The starting design is a 66-residue minibinder that lays two strands along the strands of its target, the Co2+/Mg2+ efflux protein ApaG from Gemmatimonadota. All structures and binding outcomes here are computed rather than measured.

Target sequence: MEVDLAVVADAANVSQEGKLNILGVFDTIWAREFPFRHAAMVFVLRVRADFTDQGSHQLEIRLMDADGAQLFKAEGPLKVPGGPPGRPIKPHVIMGLSGISFPRPGDYSFEVMIDEHHLKSVPLWVMAAPGPRGDYA

Starting design: DEEEDEDVLLKLRVEIPSDQVAEIRAAFYFSNAEDEEYRQASSQSRPELVGESDGRRYFELVVRLR

Modelled complex:
């Protein structure tokens, strides 16, 4: 199995017709003060699997800071259903993250593991915004 | 119990530091253009607190086929 799509965005859903909608893809957060609480975002993960991948797999998603500390970890079984041979199955997870607090600016990342294999690192850069005076340092 | 095991598509244990006030939810979908099952497999689960120790809170998220 491999990661087909992994992004951070403002929102995501699946339409009545089964199409994935992703609104406001971003990789950078600007904040004036820290700790900074981000009101809402989503992490969208789509995996490409084939019929040989049918069954239960161990998923792990972590949000890490630059020092390797976890802001959260989510782990557990992901069931890949059966399908006809030769047709890809693309399970995806939309994780809604409300109120994640970032204690300091820095390089954060979402880290994706399946069955103890690291598949993807998605950077999220949290930057200190200029002060109210508009001065540069 | 047997029904719940067969219907469970995603079951996540979420570990958050106790000083994080964030709420984490999940939805699960199949990207398959052929089948209405794709839409039926999607569900958003509210987190359920299942434990707290050593400065961490643990939540469970379960997404079922409906």
């Amino acid at each position: 199995m491999e990661v087909d799509l992994a992004v951070v965005a403002d929102a995501a859903n699946v339409s009545q017709e089964g199409k994935l909608n992703i609104l406001g893809v971003f990789d950078t957060i600007w904040a004036r003060e820290f700790p900074f609480r981000h009101a809402a975002m989503v992490f969208v993960l789509r995996v490409r699997a084939d019929f040989t991948d049918q069954g239960s797999h161990q998923l792990e998603i972590r949000l890490m800071d630059a020092d390797g500390a976890q802001l959260f970890k989510a782990e557990g079984p992901l069931k890949v259903p059966g399908g006809p041979p030769g047709r890809p199955i693309k399970p995806h997870v939309i994780m809604g993250l409300s109120g994640i607090s970032f204690p300091r600016p820095g390089d954060y990342s979402f880290e994706v593991m399946i069955d103890e294999h690291h598949l993807k690192s998605v950077p999220l850069w949290v930057m200190a915004a200029p002060g109210p005076r508009g001065d540069y340092a | 119990d047997e029904e719940e095991d067969e219907d469970v598509l995603l079951k996540l244990r979420v570990e958050i530091p106790s000083d994080q006030v964030a709420e984490i939810r999940a939805a699960f979908y199949f990207s398959n253009a052929e089948d209405e099952e794709y839409r039926q497999a999607s569900s958003q689960s509210r987190p359920e607190l299942v434990g707290e120790s050593d400065g961490r809170r643990y939540f469970e998220l379960v997404v079922r086929l409906r």

The binder's first strand pairs through backbone hydrogen bonds with target Lys73, Glu75, Pro77 and Lys79. Its second pairs with target Lys90, His92, Ile94, Gly96 and Ser98. Hydrophobic side chains accompany both seams: binder Leu10 and Phe28 meet target Leu78, and binder Ile24 meets target Phe72 and Leu97. Each candidate modifies the incumbent, the best design so far. Residues belong to the binder unless marked as the target's.

What happens when Leu9Phe, Arg13Glu, Glu15Leu and Ile24Met come together?

Prediction: The candidate scores far below the incumbent. Leu9, Arg13 and Glu15 supplied much of the first strand's pairing, and Ile24 sat against target Phe72 and Leu97. The altered binder cannot be placed reliably on the target, so there are no new contacts to interpret, and no single substitution can be blamed.

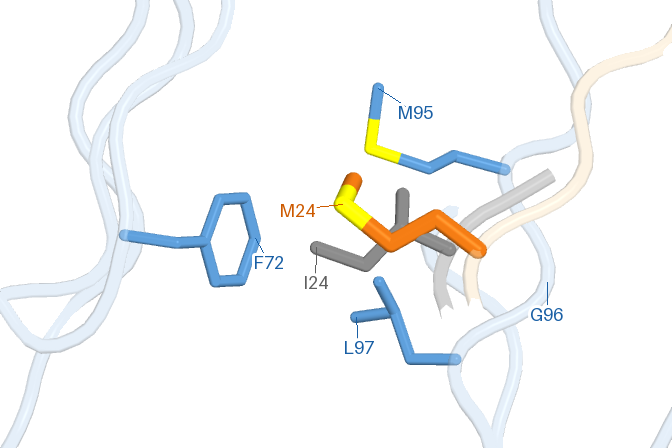
Ile24Met beside target Phe72, Met95 and Leu97, with the old side chain gray, the new one orange and the target's residues blue. These views use one predicted model apiece and draw its polar contacts as dashes; the text goes by what most predictions agree on, which may be fewer bonds.

How does Ala26Val fare in the second strand?

Prediction: It is predicted to bind much worse. Alanine only grazed target Ile94 and Met95, whereas valine presses against the methionine. Glu6 and Leu9 lose their hydrogen bonds to target Lys79, suggesting that in this setting the extra bulk disturbs the first strand.

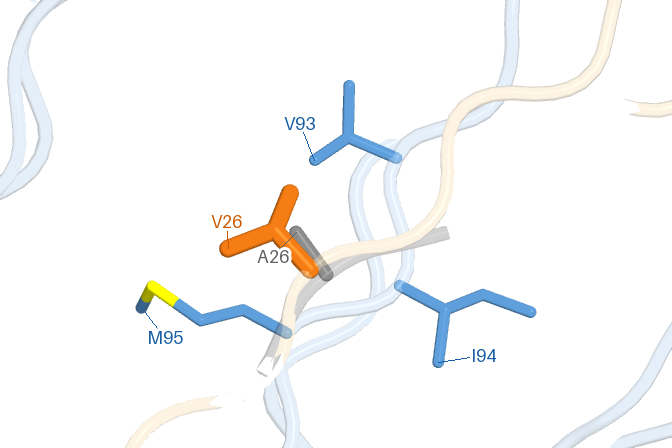
Ala26Val with target Val93, Ile94 and Met95.

What does Leu12Ile do in the first strand?

Prediction: Predicted affinity is lower. Leucine rested on target Ala74 and Glu75, but isoleucine makes only glancing contact, and the hydrogen bonds to target Lys79 again disappear. Branching closer to the backbone may suit this surface less well.

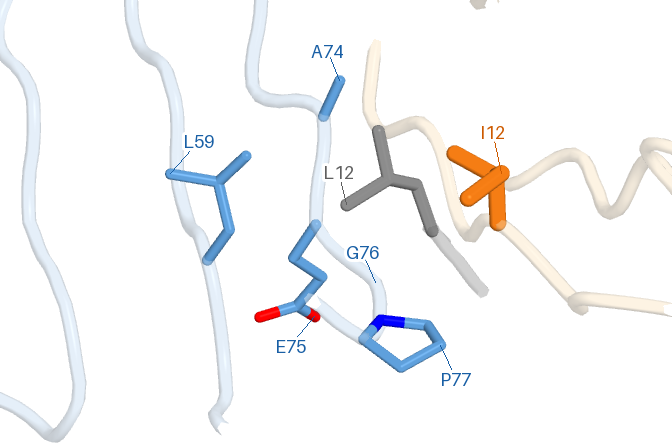
Leu12Ile near target Ala74, Glu75, Gly76 and Pro77.

How does the same exchange fare as Leu10Ile?

Prediction: It is computed to be unfavorable. Either side chain reaches target Leu78, and contacts are added elsewhere, including a hydrogen bond from Glu15 to target Gln70. The contacts do not explain the decline.

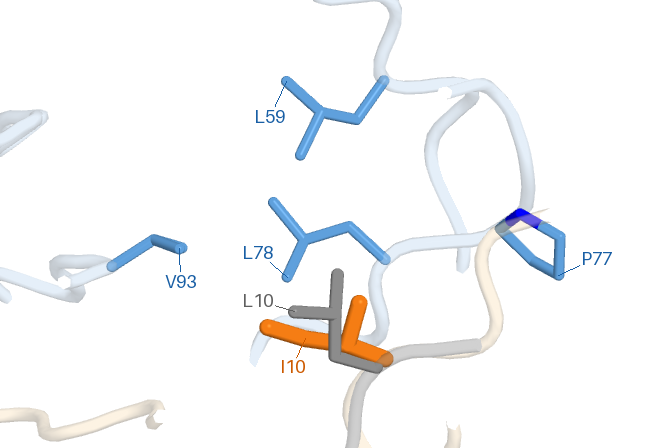
Leu10Ile among target Leu59, Leu78 and Val93.

What follows from Asn32Gly, in the loop after the second strand?

Prediction: It is predicted to be harmless, though the incumbent stays. Asparagine had no consistent partner and glycine merely brushes target Pro88, so little seems to be at stake here.

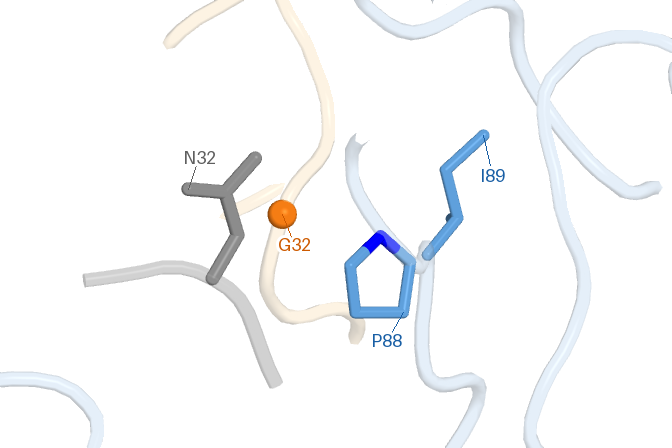
Asn32Gly beside target Pro88 and Ile89.

How do Leu9Val, Leu10Phe, Arg13Ser and Tyr38Ala fare together?

Prediction: The combination is predicted to bind far worse. Phe10 spreads over target Leu59, Pro77 and Leu78, and Ser13 keeps its backbone pairing. However, Val9 no longer pairs with target Lys79, and Ala38 gives up the tyrosine's contacts with target Val14 and Gly18. These losses may outweigh the added packing.

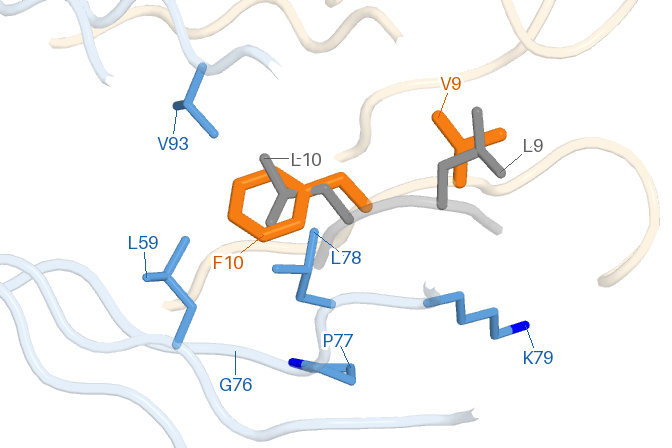
Leu10Phe and Leu9Val with target Leu59, Pro77, Leu78 and Lys79.

What does the shorter acid of Glu6Asp change?

Prediction: The candidate scores level with the incumbent and is not kept. This loop position bonds to target Lys79 through its backbone, which aspartate offers just as glutamate does.

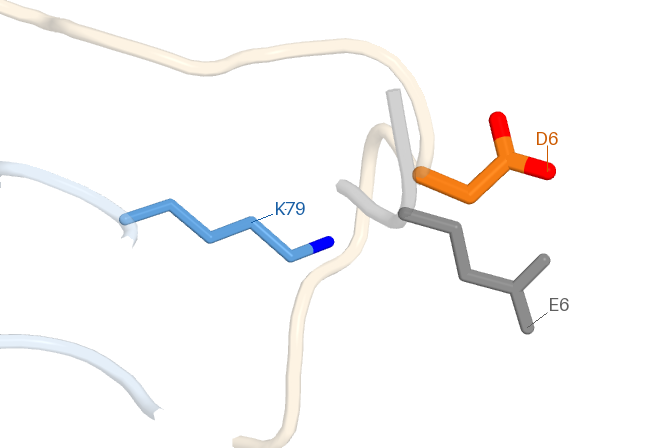
Glu6Asp next to target Lys79.

What is the effect of the loop substitution Gln20Leu?

Prediction: It is predicted to be harmful. Glutamine hydrogen-bonded to the backbone of target Ser101. Leucine pairs with that residue through its own backbone and reaches target Leu71, but Ala22 loses contact with target Ile100. The polar side chain may have held the loop in a more favorable position.

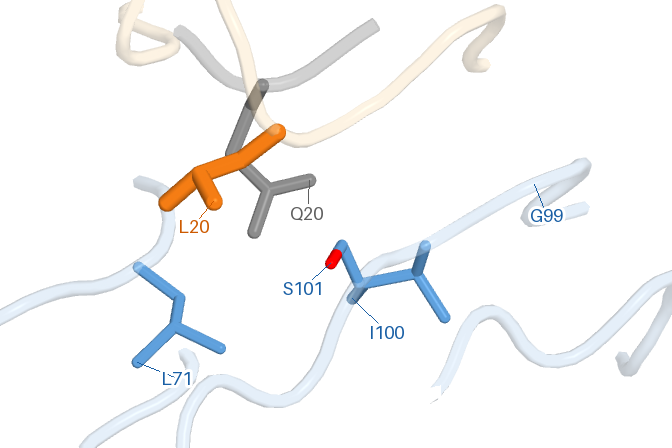
Gln20Leu near target Leu71, Ile100 and Ser101.

How does Ala22Leu fare in the same loop?

Prediction: Predicted affinity is about the same, and the incumbent remains. Alanine met only target Ile100, while leucine also reaches target Phe72 and Leu97. This hydrophobic patch has room for a larger group, but more contact does not automatically bring a gain.

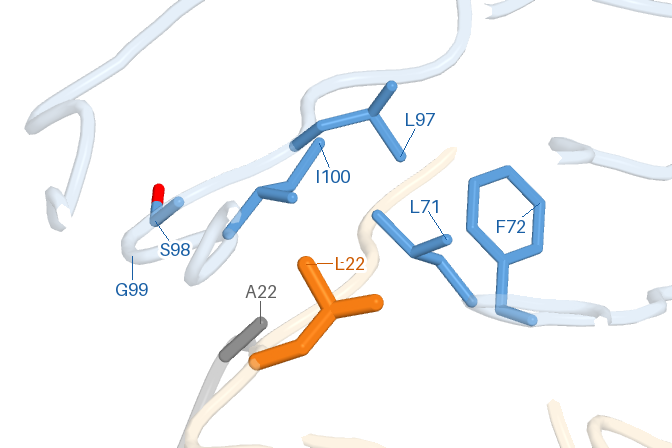
Ala22Leu among target Phe72, Leu97 and Ile100.

What comes of combining Leu10Trp, Ala22Leu, Glu23Leu and Glu34Tyr?

Prediction: This candidate scores below the incumbent. Trp10 extends to target Leu59 and Met95, Leu22 covers its hydrophobic patch, and Leu23 keeps its pairing. Tyr34 trades a salt bridge with target Arg87 for contacts along target Gly82 to Pro84. Lys11, Phe28 and Tyr29 each lose some packing, so the added bulk may be accommodated at a cost to the existing fit.

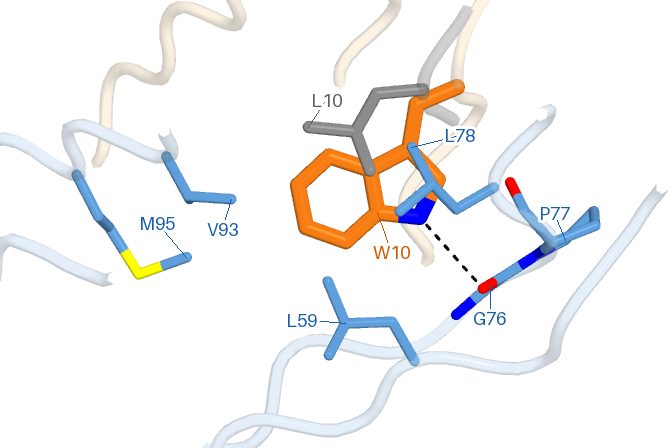
Leu10Trp with target Leu59, Gly76, Leu78 and Met95.

What does Phe30Tyr do in the second strand?

Prediction: It is computed to be neutral and is not carried forward. Both rings lie against target Pro81, and the added hydroxyl finds no hydrogen-bond partner on the target.

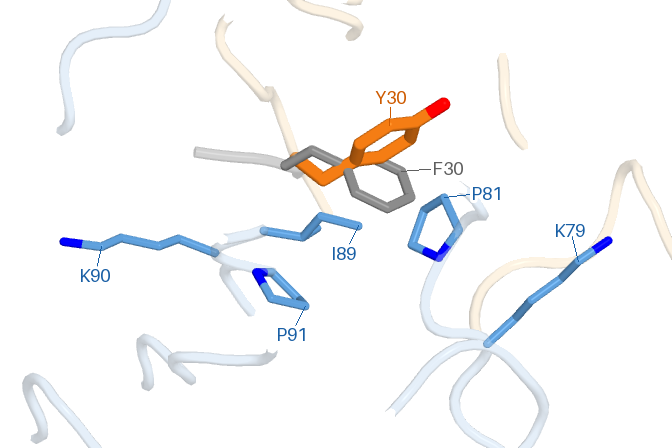
Phe30Tyr beside target Pro81 and Pro91.

How do Ala26Val, Tyr29Ser, Ser31Glu and Tyr38Leu perform as a group?

Prediction: The candidate is predicted to bind about as well as the incumbent, which stays. Ser29 loses the ring's packing against target His92 and Ile94 but hydrogen-bonds to the histidine, and Leu38 shifts to target Pro81. Glu31 adds a salt bridge to target Arg46 and side-chain contacts with target Lys90 and His92. Val26 now only skims the target, and the first strand keeps its bonds, so the valine's cost appears to depend on its surroundings.

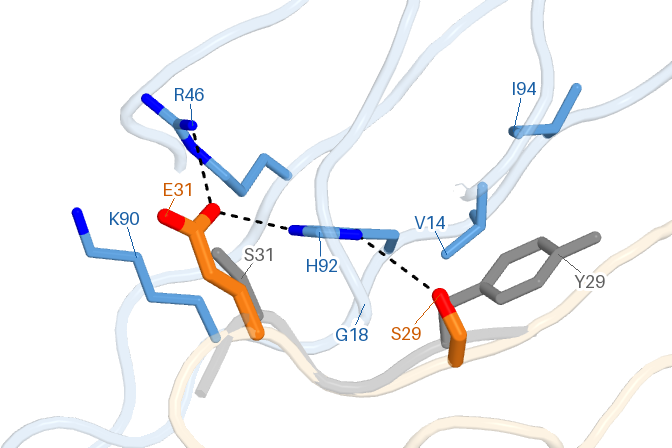
Tyr29Ser and Ser31Glu with target Val14, Arg46, Lys90 and His92.

What happens with Lys11Ile, Glu23Arg, Arg25Ile and Glu34Tyr?

Prediction: Together they are computed to be unfavorable. The three strand positions keep their backbone bonds, while Tyr34 replaces the salt bridge to target Arg87 with a hydrogen bond and packing. Losing that charge pair may matter, as in the earlier Glu34Tyr candidate, but neither isolates it.

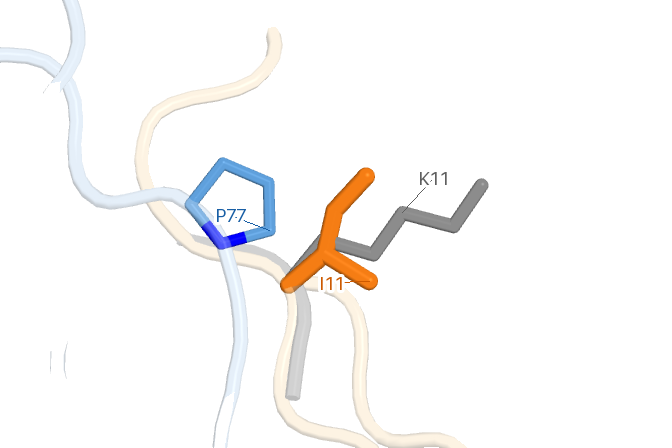
Lys11Ile against target Pro77.

What does Phe28Leu do in the second strand?

Prediction: It is predicted to bind better and becomes the incumbent. Phenylalanine touched target Leu78, Pro91 and Val93, of which leucine keeps only the first. Phe30 now reaches target Pro91, Asn32 bonds to the backbone of target Pro88, and Tyr29 exchanges target Ile94 for target Gly18. A smaller hydrophobic side chain may let the neighboring residues settle more comfortably.

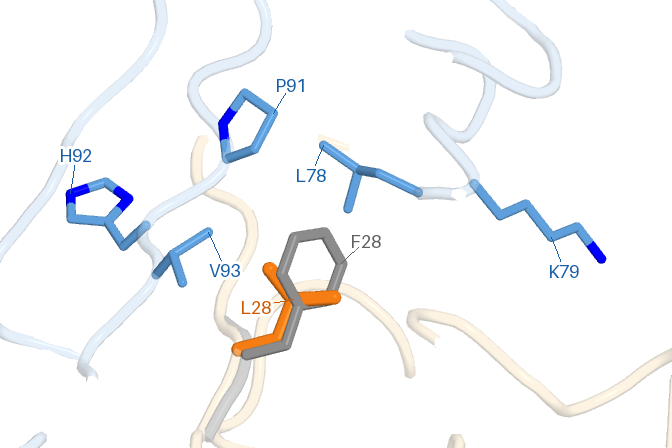
Phe28Leu among target Leu78, Pro91 and Val93.

With Leu28 in place, how do Val14Ile, Ala22Ile, Ser31Glu and Ser42Val fare?

Prediction: Predicted affinity is higher, and all four join the incumbent. Ile14 stays on target Ala74, and Ile22 reaches target Phe72 as well as target Ile100. Glu31 keeps its backbone pairing and lays its longer side chain along target Lys90 and His92. Position 42 has no lasting target contact either way. Fuller packing at both ends of the second strand is a plausible reason, though the credit cannot be divided.

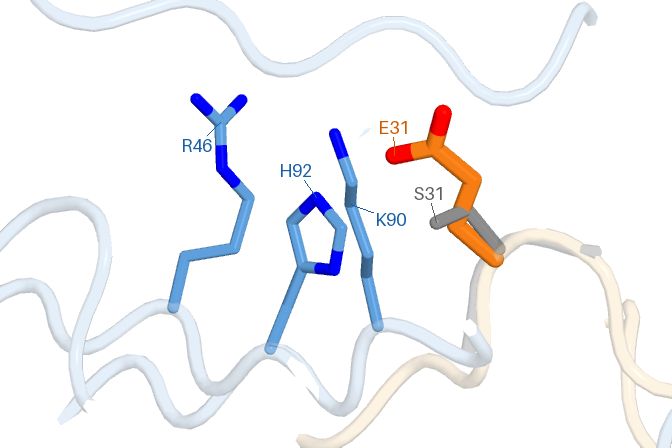
Ser31Glu near target Arg46, Lys90 and His92.

What is the effect of Ala27Ile on this incumbent?

Prediction: It is predicted to be harmless but is not adopted. Isoleucine retains the backbone pairing with target Ile94 and adds side-chain contact there. Meanwhile Leu28 loses a contact with target Val93 and Asn32 a hydrogen bond to target Arg87, perhaps cancelling the gain.

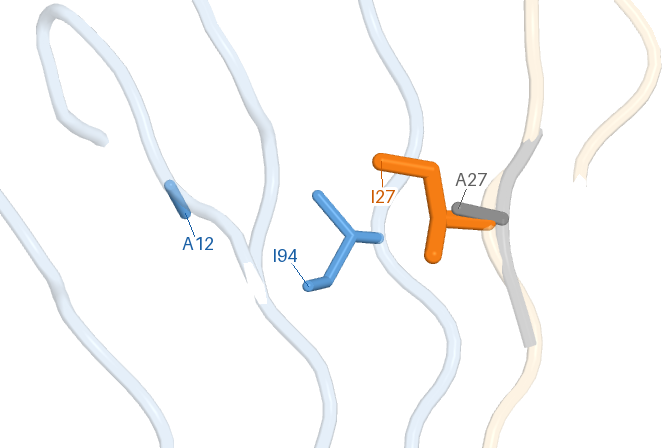
Ala27Ile beside target Ala12 and Ile94.

How does Ala26Arg fare next door?

Prediction: It scores far below the incumbent. Like alanine, arginine makes only light contact around target Ile94, but Ile24 parts from target Phe72 and Leu28 from target Val93. A long, charged side chain probably fits poorly beside this hydrophobic stretch.

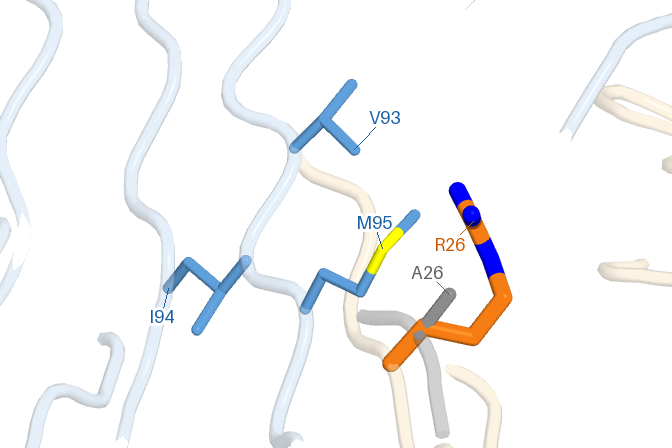
Ala26Arg with target Val93, Ile94 and Met95.

What results from Leu10Glu, Glu15Asp, Val21Ala and Glu34Asp?

Prediction: The set is predicted to be very harmful. Glu10 loses leucine's snug contact with target Leu78, and Glu6, Leu9 and Lys11 lose their bonds to target Lys79 or Pro77. Asp15 keeps its pairing, Ala21 stays peripheral, and Asp34 adds contacts at target Gly82 and Gly83. A charge at hydrophobic position 10 is the likeliest cause, although it is not tested alone.

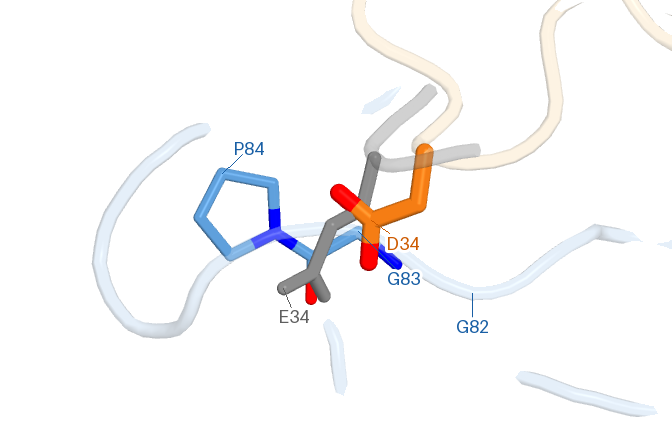
Glu34Asp beside target Gly82, Gly83 and Pro84.

The best design overall carries Val14Ile, Ala22Ile, Phe28Leu, Ser31Glu and Ser42Val. It is predicted to bind better than the start, and its interface is modelled with confidence.

Final design: DEEEDEDVLLKLRIEIPSDQVIEIRAALYFENAEDEEYRQAVSQSRPELVGESDGRRYFELVVRLR

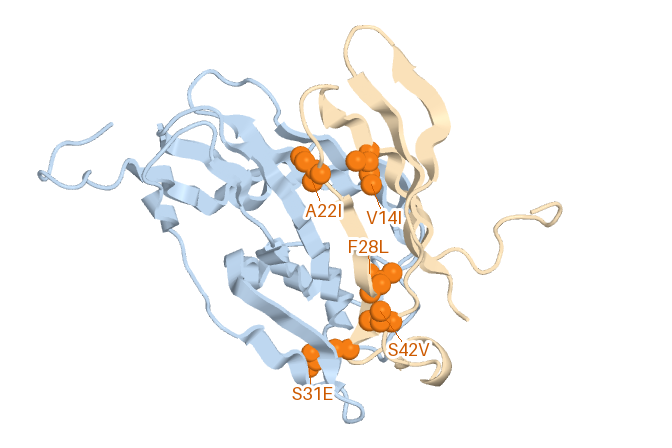
The final complex, with the target pale blue, the binder pale orange and the side chains that differ from the start as orange spheres.

Against this target, the predictions favor keeping both backbone seams intact, through binder positions 9, 11, 13 and 15 and positions 23, 25, 27, 29 and 31. Alongside these they favor medium-sized hydrophobic side chains: leucines at 10 and 28 for target Leu78, Leu12 and Ile14 for target Ala74, and isoleucines at 22 and 24 for the patch around target Phe72. The best design also keeps polar Gln20 at target Ser101, aromatic rings at 29 and 30 and an acid at 34, and sets Glu31 against target Lys90 and His92. The gain from Ile14, Ile22 and Glu31 is seen only as a group, together with Val42.

The predictions argue against isoleucine at 10 or 12, leucine at 20 and probably a charge at 10, and position 26 is safest as alanine. Above all, they discourage adding contacts at the expense of the first strand's hydrogen bonds to target Lys79, whose loss accompanies several of the largest predicted declines.